The starting design was a 65-residue helical minibinder against a Rap1a immunity protein domain-containing protein from Alteromonas.

Target sequence: MKNALIAALLVVFSSSVTGRGMTNIEYADILKEKSLGMIVFASTLSGITDGYQSAQAYKDANGYSADEWEFFCADDLTTIRTKDLQTQYHEWIVEKGEENGKIMKMPLATTISYFLYEQYPSCSTK

Starting binder: SADDTIEDIIDRMRAVKNLIYKTIRAMLKNKKDKKLQKDLKKILIDLKKMYKELSEELIEFIASQ

Here is the predicted structure of the unmutated complex.
């Protein structure tokens, strides 16, 4: 009886955790396996760029200015290997974590987006 | 190496995804050009197939390791 109750509580807590994005702390643990870390990084990056490209398509369909909605320069990313972006991100997040450790508790998708905003700013601001 | 292969497949998937979005945006910018729409829809179908095949290749490669 005791073990079944504990297992049920763990399932409930795990289910509520699956409703939020992976943190950088969790990502750091995944990085112990290089292939898995690359897949997680690439998948997260793809989700960010899918959202961004969908927003650009919406602007095209409705005649909005691309410059108003450009958060980072997606064109700058097309020539950079995913492995190189991952390396740049790891250097960036380590530096930011030394400045403010709370960033490591933030969702990976959020902090990758901040990294892109800072290192690959809108094509229009160049 | 196995890491190099995974990285290459991922880079190719990202490139194909970028082309998919460029195709969709071209369709949205040119809604009234029926001939162009037909051509772009064919391209989009091919690109989605390429993406699916790359994702299957990635999975098969990981499973073989």

The binder's first helix lay across a largely helical surface. Near its beginning, E7, I10 and D11 met the patch formed by target M38, R81 and T82. In the middle, R14 reached the target's backbone, while K17 and Y21 engaged target D50. At the far end, R25, L28 and K29 rested against the helix bearing target A57 and D60. All structures and binding effects described here were computed rather than measured.

## Design 1: E7F+R14P+R25K

Binder E7 had touched target M38 and K83 and paired with R81. Binder R14 had hydrogen-bonded to target T82 and the backbone of L77 and I80, and binder R25 had formed a salt bridge with target D60. Together, these substitutions greatly weakened the predicted interaction, and the start remained the incumbent, or best design so far. No reliable pose emerged. Proline may have disrupted the helix, but its effect was not isolated.

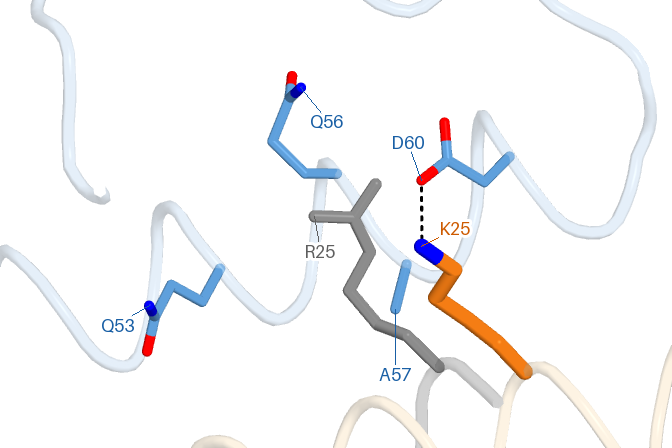
R25K near target Q53, Q56, A57 and D60, with the old side chain gray, the new one orange and target residues blue. Dashes in these pictures mark polar contacts in a single prediction; the text goes by what most predictions agree on, which may be fewer bonds.

## Design 2: R25K+K29Y

Binder R25 had lain against target Q56 and A57, and both it and K29 had contacted target D60. Predicted affinity decreased relative to the incumbent. The variant could not be placed with confidence, though poorer charge pairing around target D60 was a plausible cause.

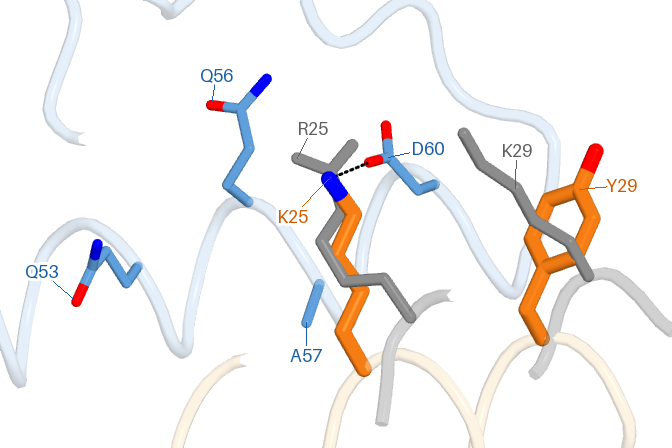
R25K+K29Y beside target Q53, Q56, A57 and D60.

## Design 3: E7K+R25F+K31R

Binder E7 and R25 had paired with target R81 and D60, respectively, while K31, in the binder's loop, had only grazed target A61. This binder was predicted to underperform the incumbent by a wide margin. Its pose was uncertain, but neither salt bridge could have survived, and the new lysine may have repelled target R81 and K83.

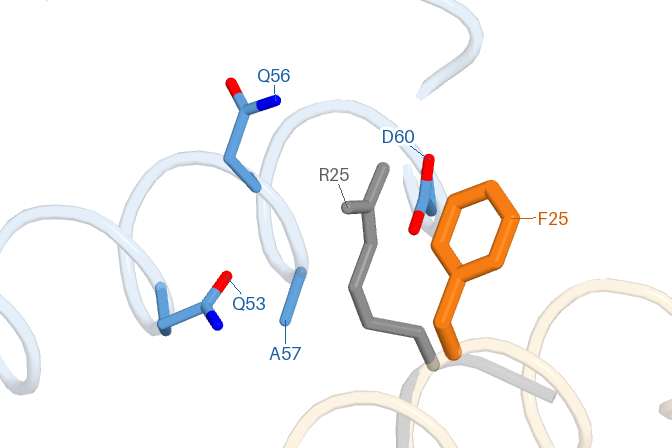
R25F laid onto the earlier design's pose, near target Q56, A57 and D60.

## Design 4: I10L+R14K

Binder I10 had nestled against target M38, A42 and T82, beside the backbone hydrogen bonds made by binder R14. The pair weakened the modelled interaction and gave no dependable pose. Even conservative substitutions may spoil a close fit: leucine branches differently from isoleucine, and lysine lacks arginine's broad array of hydrogen-bond donors.

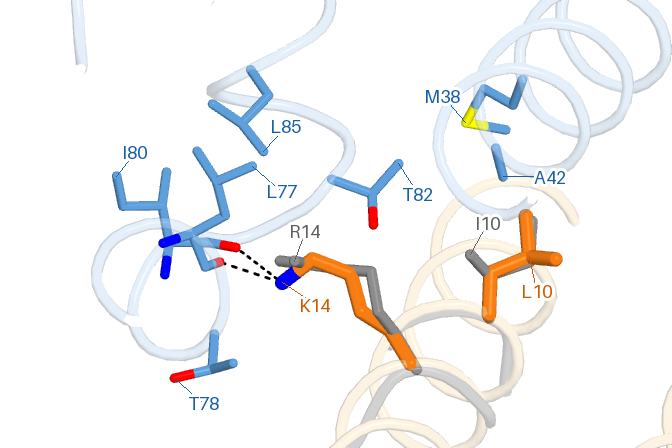
I10L+R14K among target M38, A42, L77, I80 and T82.

## Design 5: R14I+L28K

Binder R14 had bonded to target L77, I80 and T82, and binder L28 had covered target A57 and A61. Computed affinity fell far below the incumbent's. The pose was unresolved, but an isoleucine side chain cannot donate hydrogen bonds, which probably contributed.

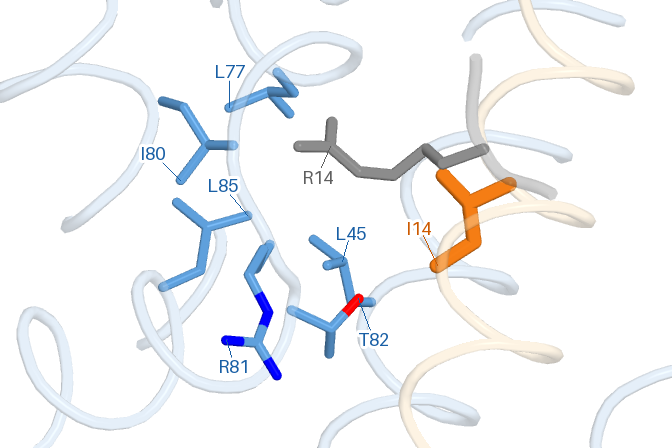
R14I near target L45, L77, I80 and T82.

## Design 6: D3W

Near the start of the helix, binder D3 had hydrogen-bonded to target S35. The binder with D3W was predicted to underperform the incumbent. Tryptophan leaned on target S35 without that bond, and binder K17 gained packing against target D50. In this setting, the large ring may have found too little nonpolar surface to cover.

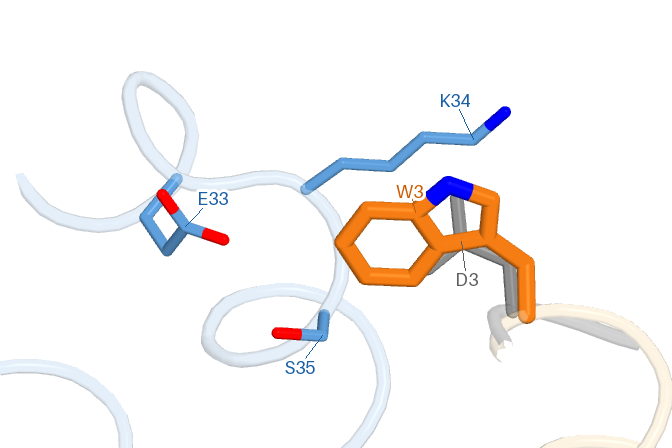
D3W near target E33, K34 and S35, with the old binder laid onto the new pose.

## Design 7: N18H+L28N

Binder N18 had touched target T78 at mid-helix, and binder L28 had rested on target A57 and A61. These substitutions strengthened the predicted interaction, and both were carried forward in a new incumbent.

H18 hydrogen-bonded to target Q53 and D75 and packed against A74, D75 and T78. Binder N28 bonded to the backbone of target A57 while touching D60 and A61. Elsewhere, binder I6 replaced I10 against target M38, binder E7 gained contacts, and binder K17 lost its bond to target S46. The new hydrogen bonds likely helped, though neither substitution could be credited alone.

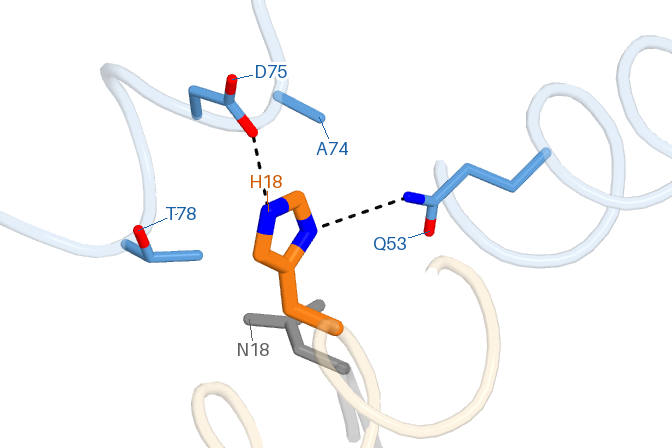
N18H among target Q53, A74, D75 and T78.

## Design 8: H18K

Binder H18 had linked target Q53 and D75. With lysine there, predicted affinity dropped sharply relative to the incumbent, and no trustworthy pose was found. A positive charge near target D75 was apparently insufficient, suggesting that histidine's shape and bonding geometry mattered.

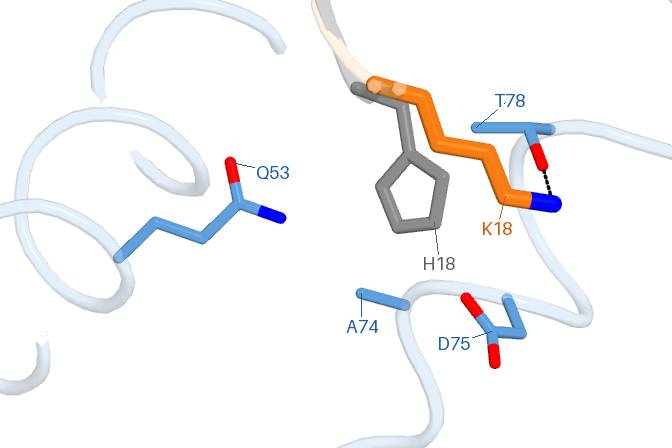
H18K beside target Q53, A74, D75 and T78.

## Design 9: H18E+I62Q

Binder H18 had bonded to target Q53 and D75, while I62, on the binder's second helix, had touched target L5. This binder fell far short of the incumbent in the predictions. E18 kept a bond to target Q53 but brought negative charge close to D75, a likely source of repulsion. Binder Q62 lay against target I39.

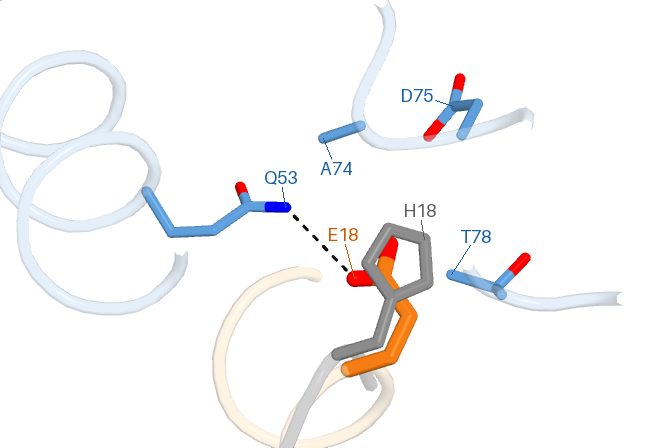
H18E near target Q53, A74, D75 and T78.

## Design 10: K31V

In the incumbent, binder K31 had touched target A61 and hydrogen-bonded to its backbone. K31V left the predicted interaction essentially unchanged and was not kept. Valine made no lasting contact, so this loop's hold on the target seemed dispensable.

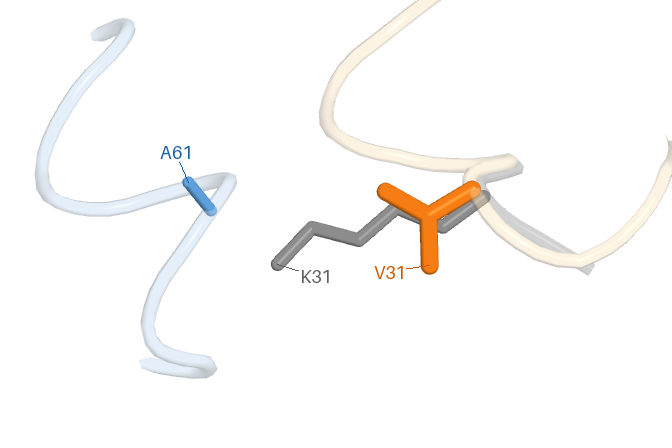
K31V beside target A61.

## Design 11: D3E+K29R

Binder D3 had touched target K34 and bonded to S35, and binder K29 had rested against target D60. Predicted affinity roughly matched that of the incumbent, which stayed. E3 retained only the contact with target K34, while binder R29 added a salt bridge to target D60. The effects may have cancelled, or both may have been small.

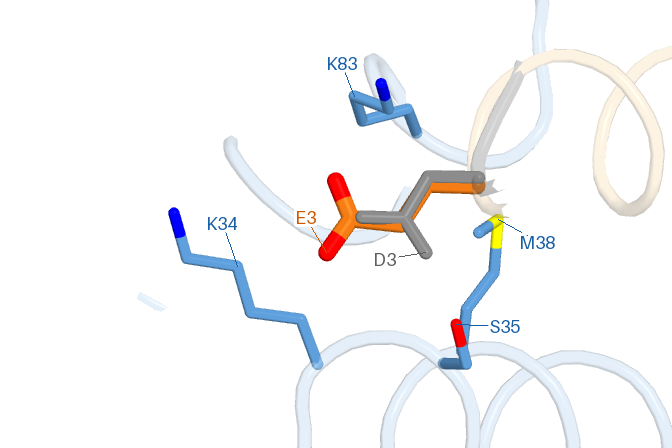
D3E near target K34, S35, M38 and K83.

## Design 12: I62Q

Binder I62 had made a nonpolar contact with target L5. The binder with I62Q alone was predicted to underperform the incumbent. Glutamine moved to target I39, and binder I6 and E7 lost some contacts. A polar amide probably suited this greasy patch poorly. The loss was smaller than in design 9, implying that H18E had done additional harm there.

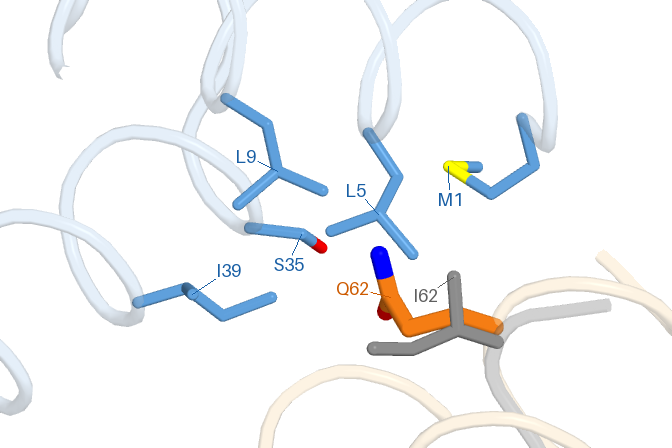
I62Q among target L5, L9, S35 and I39.

## Design 13: D4M+R14K+I62V

Binder D4 had paired with target K83, and binder I62 had touched target L5. Binder R14 had lain against target L45 while bonding to L77, I80 and T82. The combination weakened the computed interaction. M4 made no stable contact, and V62 touched target L5 and L9. Binder K14 kept the backbone bonds but lost target T82 and L45. As in design 4, lysine may have been an incomplete replacement for arginine, although it was never tested alone.

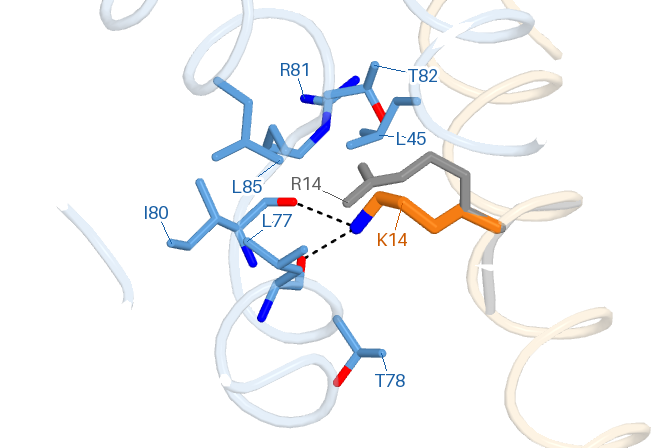
R14K among target L45, L77, I80 and T82.

## Design 14: Y21H+N28K

Binder Y21 had hydrogen-bonded to target D50 and S54 and packed against D50 and Q53. Binder N28 had bonded to the backbone of target A57. Modelled affinity decreased greatly relative to the incumbent. H21 touched only target Q53, binder K28 packed without the backbone bond, and binder E7 lost its salt bridge. Histidine was probably too short to stand in for tyrosine, though both substitutions could have contributed.

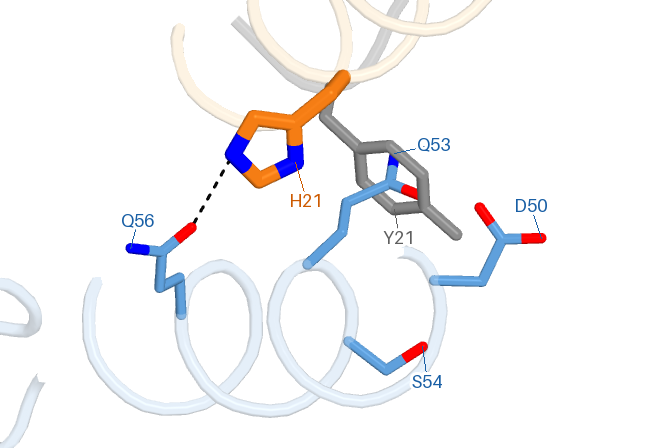
Y21H near target D50, Q53, S54 and Q56.

## Design 15: D8S

Binder D8 had formed a salt bridge with target R81. The binder with D8S was predicted to match the incumbent, more or less, and was not adopted. Serine made no persistent contact, and binder D11 also let go of target R81. These charge pairs apparently added little, perhaps because water competed for them.

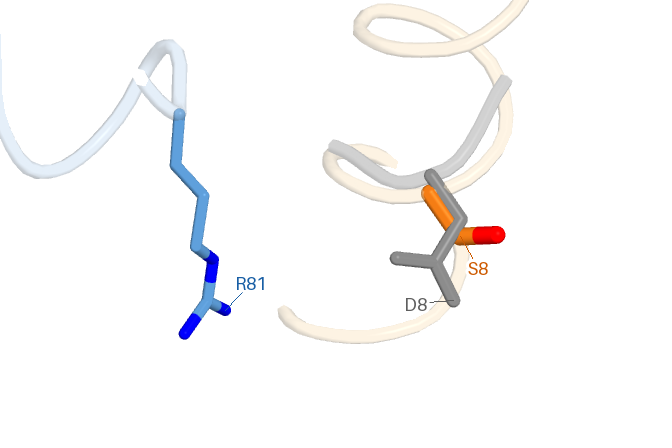
D8S beside target R81.

## Design 16: E7F

Binder E7 had touched target M38, R81 and K83, with a salt bridge to R81 and a hydrogen bond to the K83 backbone. E7F strengthened the predicted interaction and joined the incumbent. Phenylalanine packed against target M38, T82 and K83, and binder D3 also reached target M38. Nonpolar packing seemed to suit this patch better than charge. The result also suggested that the loss in design 1 came from the accompanying substitutions.

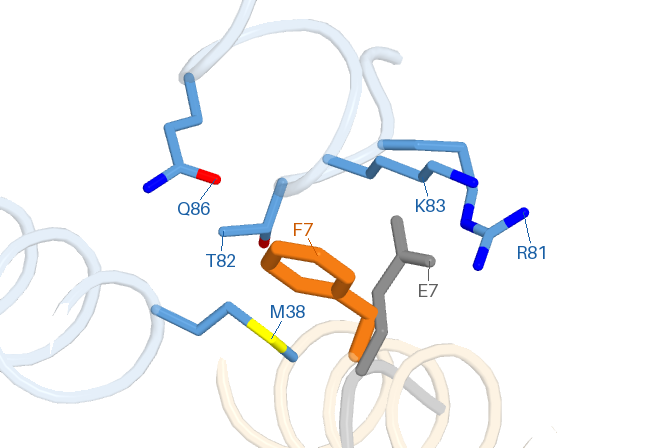
E7F among target M38, R81, T82 and K83.

## Design 17: D3W+F7A+K31P

Binder D3 had paired with target K34 and touched M38. Binder F7 had covered target M38, T82 and K83, and binder K31 had bonded to target A61. Predicted affinity increased greatly relative to the incumbent, and all three substitutions were kept.

W3 spread across target K34, M38 and K83, with its backbone hydrogen-bonded to target S35. Binder A7 still touched target M38 and K83, whereas binder P31 had no consistent partner. Binder I10 and K17 regained target M38 and S46, respectively, though binder H18 lost its bond to target Q53.

D3W had lowered predicted affinity in design 6, when binder position 7, one turn away, held glutamate. The small alanine may have made room for the ring to reach the nonpolar patch. That remained an inference, since the backgrounds differed elsewhere too and the effect of K31P was not isolated.

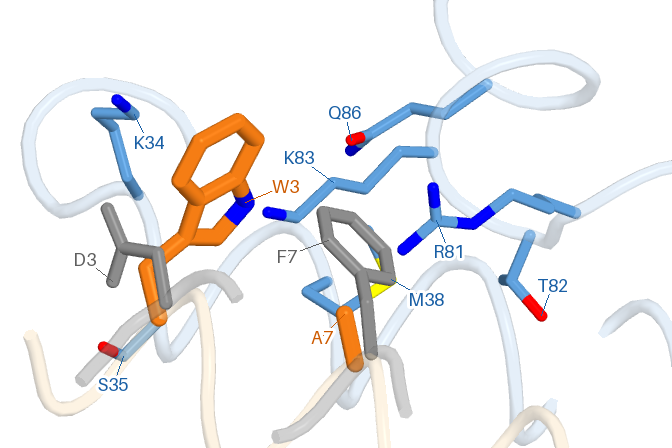
D3W+F7A among target K34, S35, M38 and K83.

## What the predictions favored

Design 17 was the best overall, with predicted binding far better than the start. It differed from the starting binder by D3W+E7A+N18H+L28N+K31P.

Final binder: SAWDTIADIIDRMRAVKHLIYKTIRAMNKNPKDKKLQKDLKKILIDLKKMYKELSEELIEFIASQ

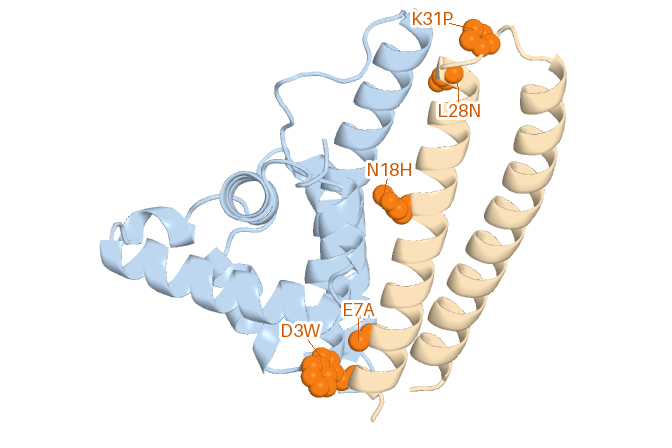
The whole final complex, with the target pale blue, the binder pale orange and side chains that differ from the start as orange spheres.

The predictions favored a helix that began with nonpolar cover for target M38 and K83. Phenylalanine at binder position 7 supplied it, as did tryptophan at 3 combined with alanine at 7, with I10 alongside. These positions were best considered together, because tryptophan alone was unfavorable in the starting design. On the second helix, position 62 favored a hydrophobic side chain near target L5 and I39.

The middle of the interface favored precisely placed polar groups: arginine at binder position 14 for target T82 and the L77 and I80 backbone, histidine at 18 for target D75, and tyrosine at 21 for target D50. Binder D11 and K17 added hydrogen bonds but were never varied. At the far end, the best design paired binder R25 with target D60 and binder N28 with the backbone of target A57. Support for positions 10, 14, 21, 25 and 28 came only from combined substitutions, while positions 8 and 31 tolerated losing their contacts.

The predictions argued against proline within the binding helix, lysine or glutamate at binder position 18, glutamine at 62, and assuming that a similar-looking residue could replace R14, Y21 or R25.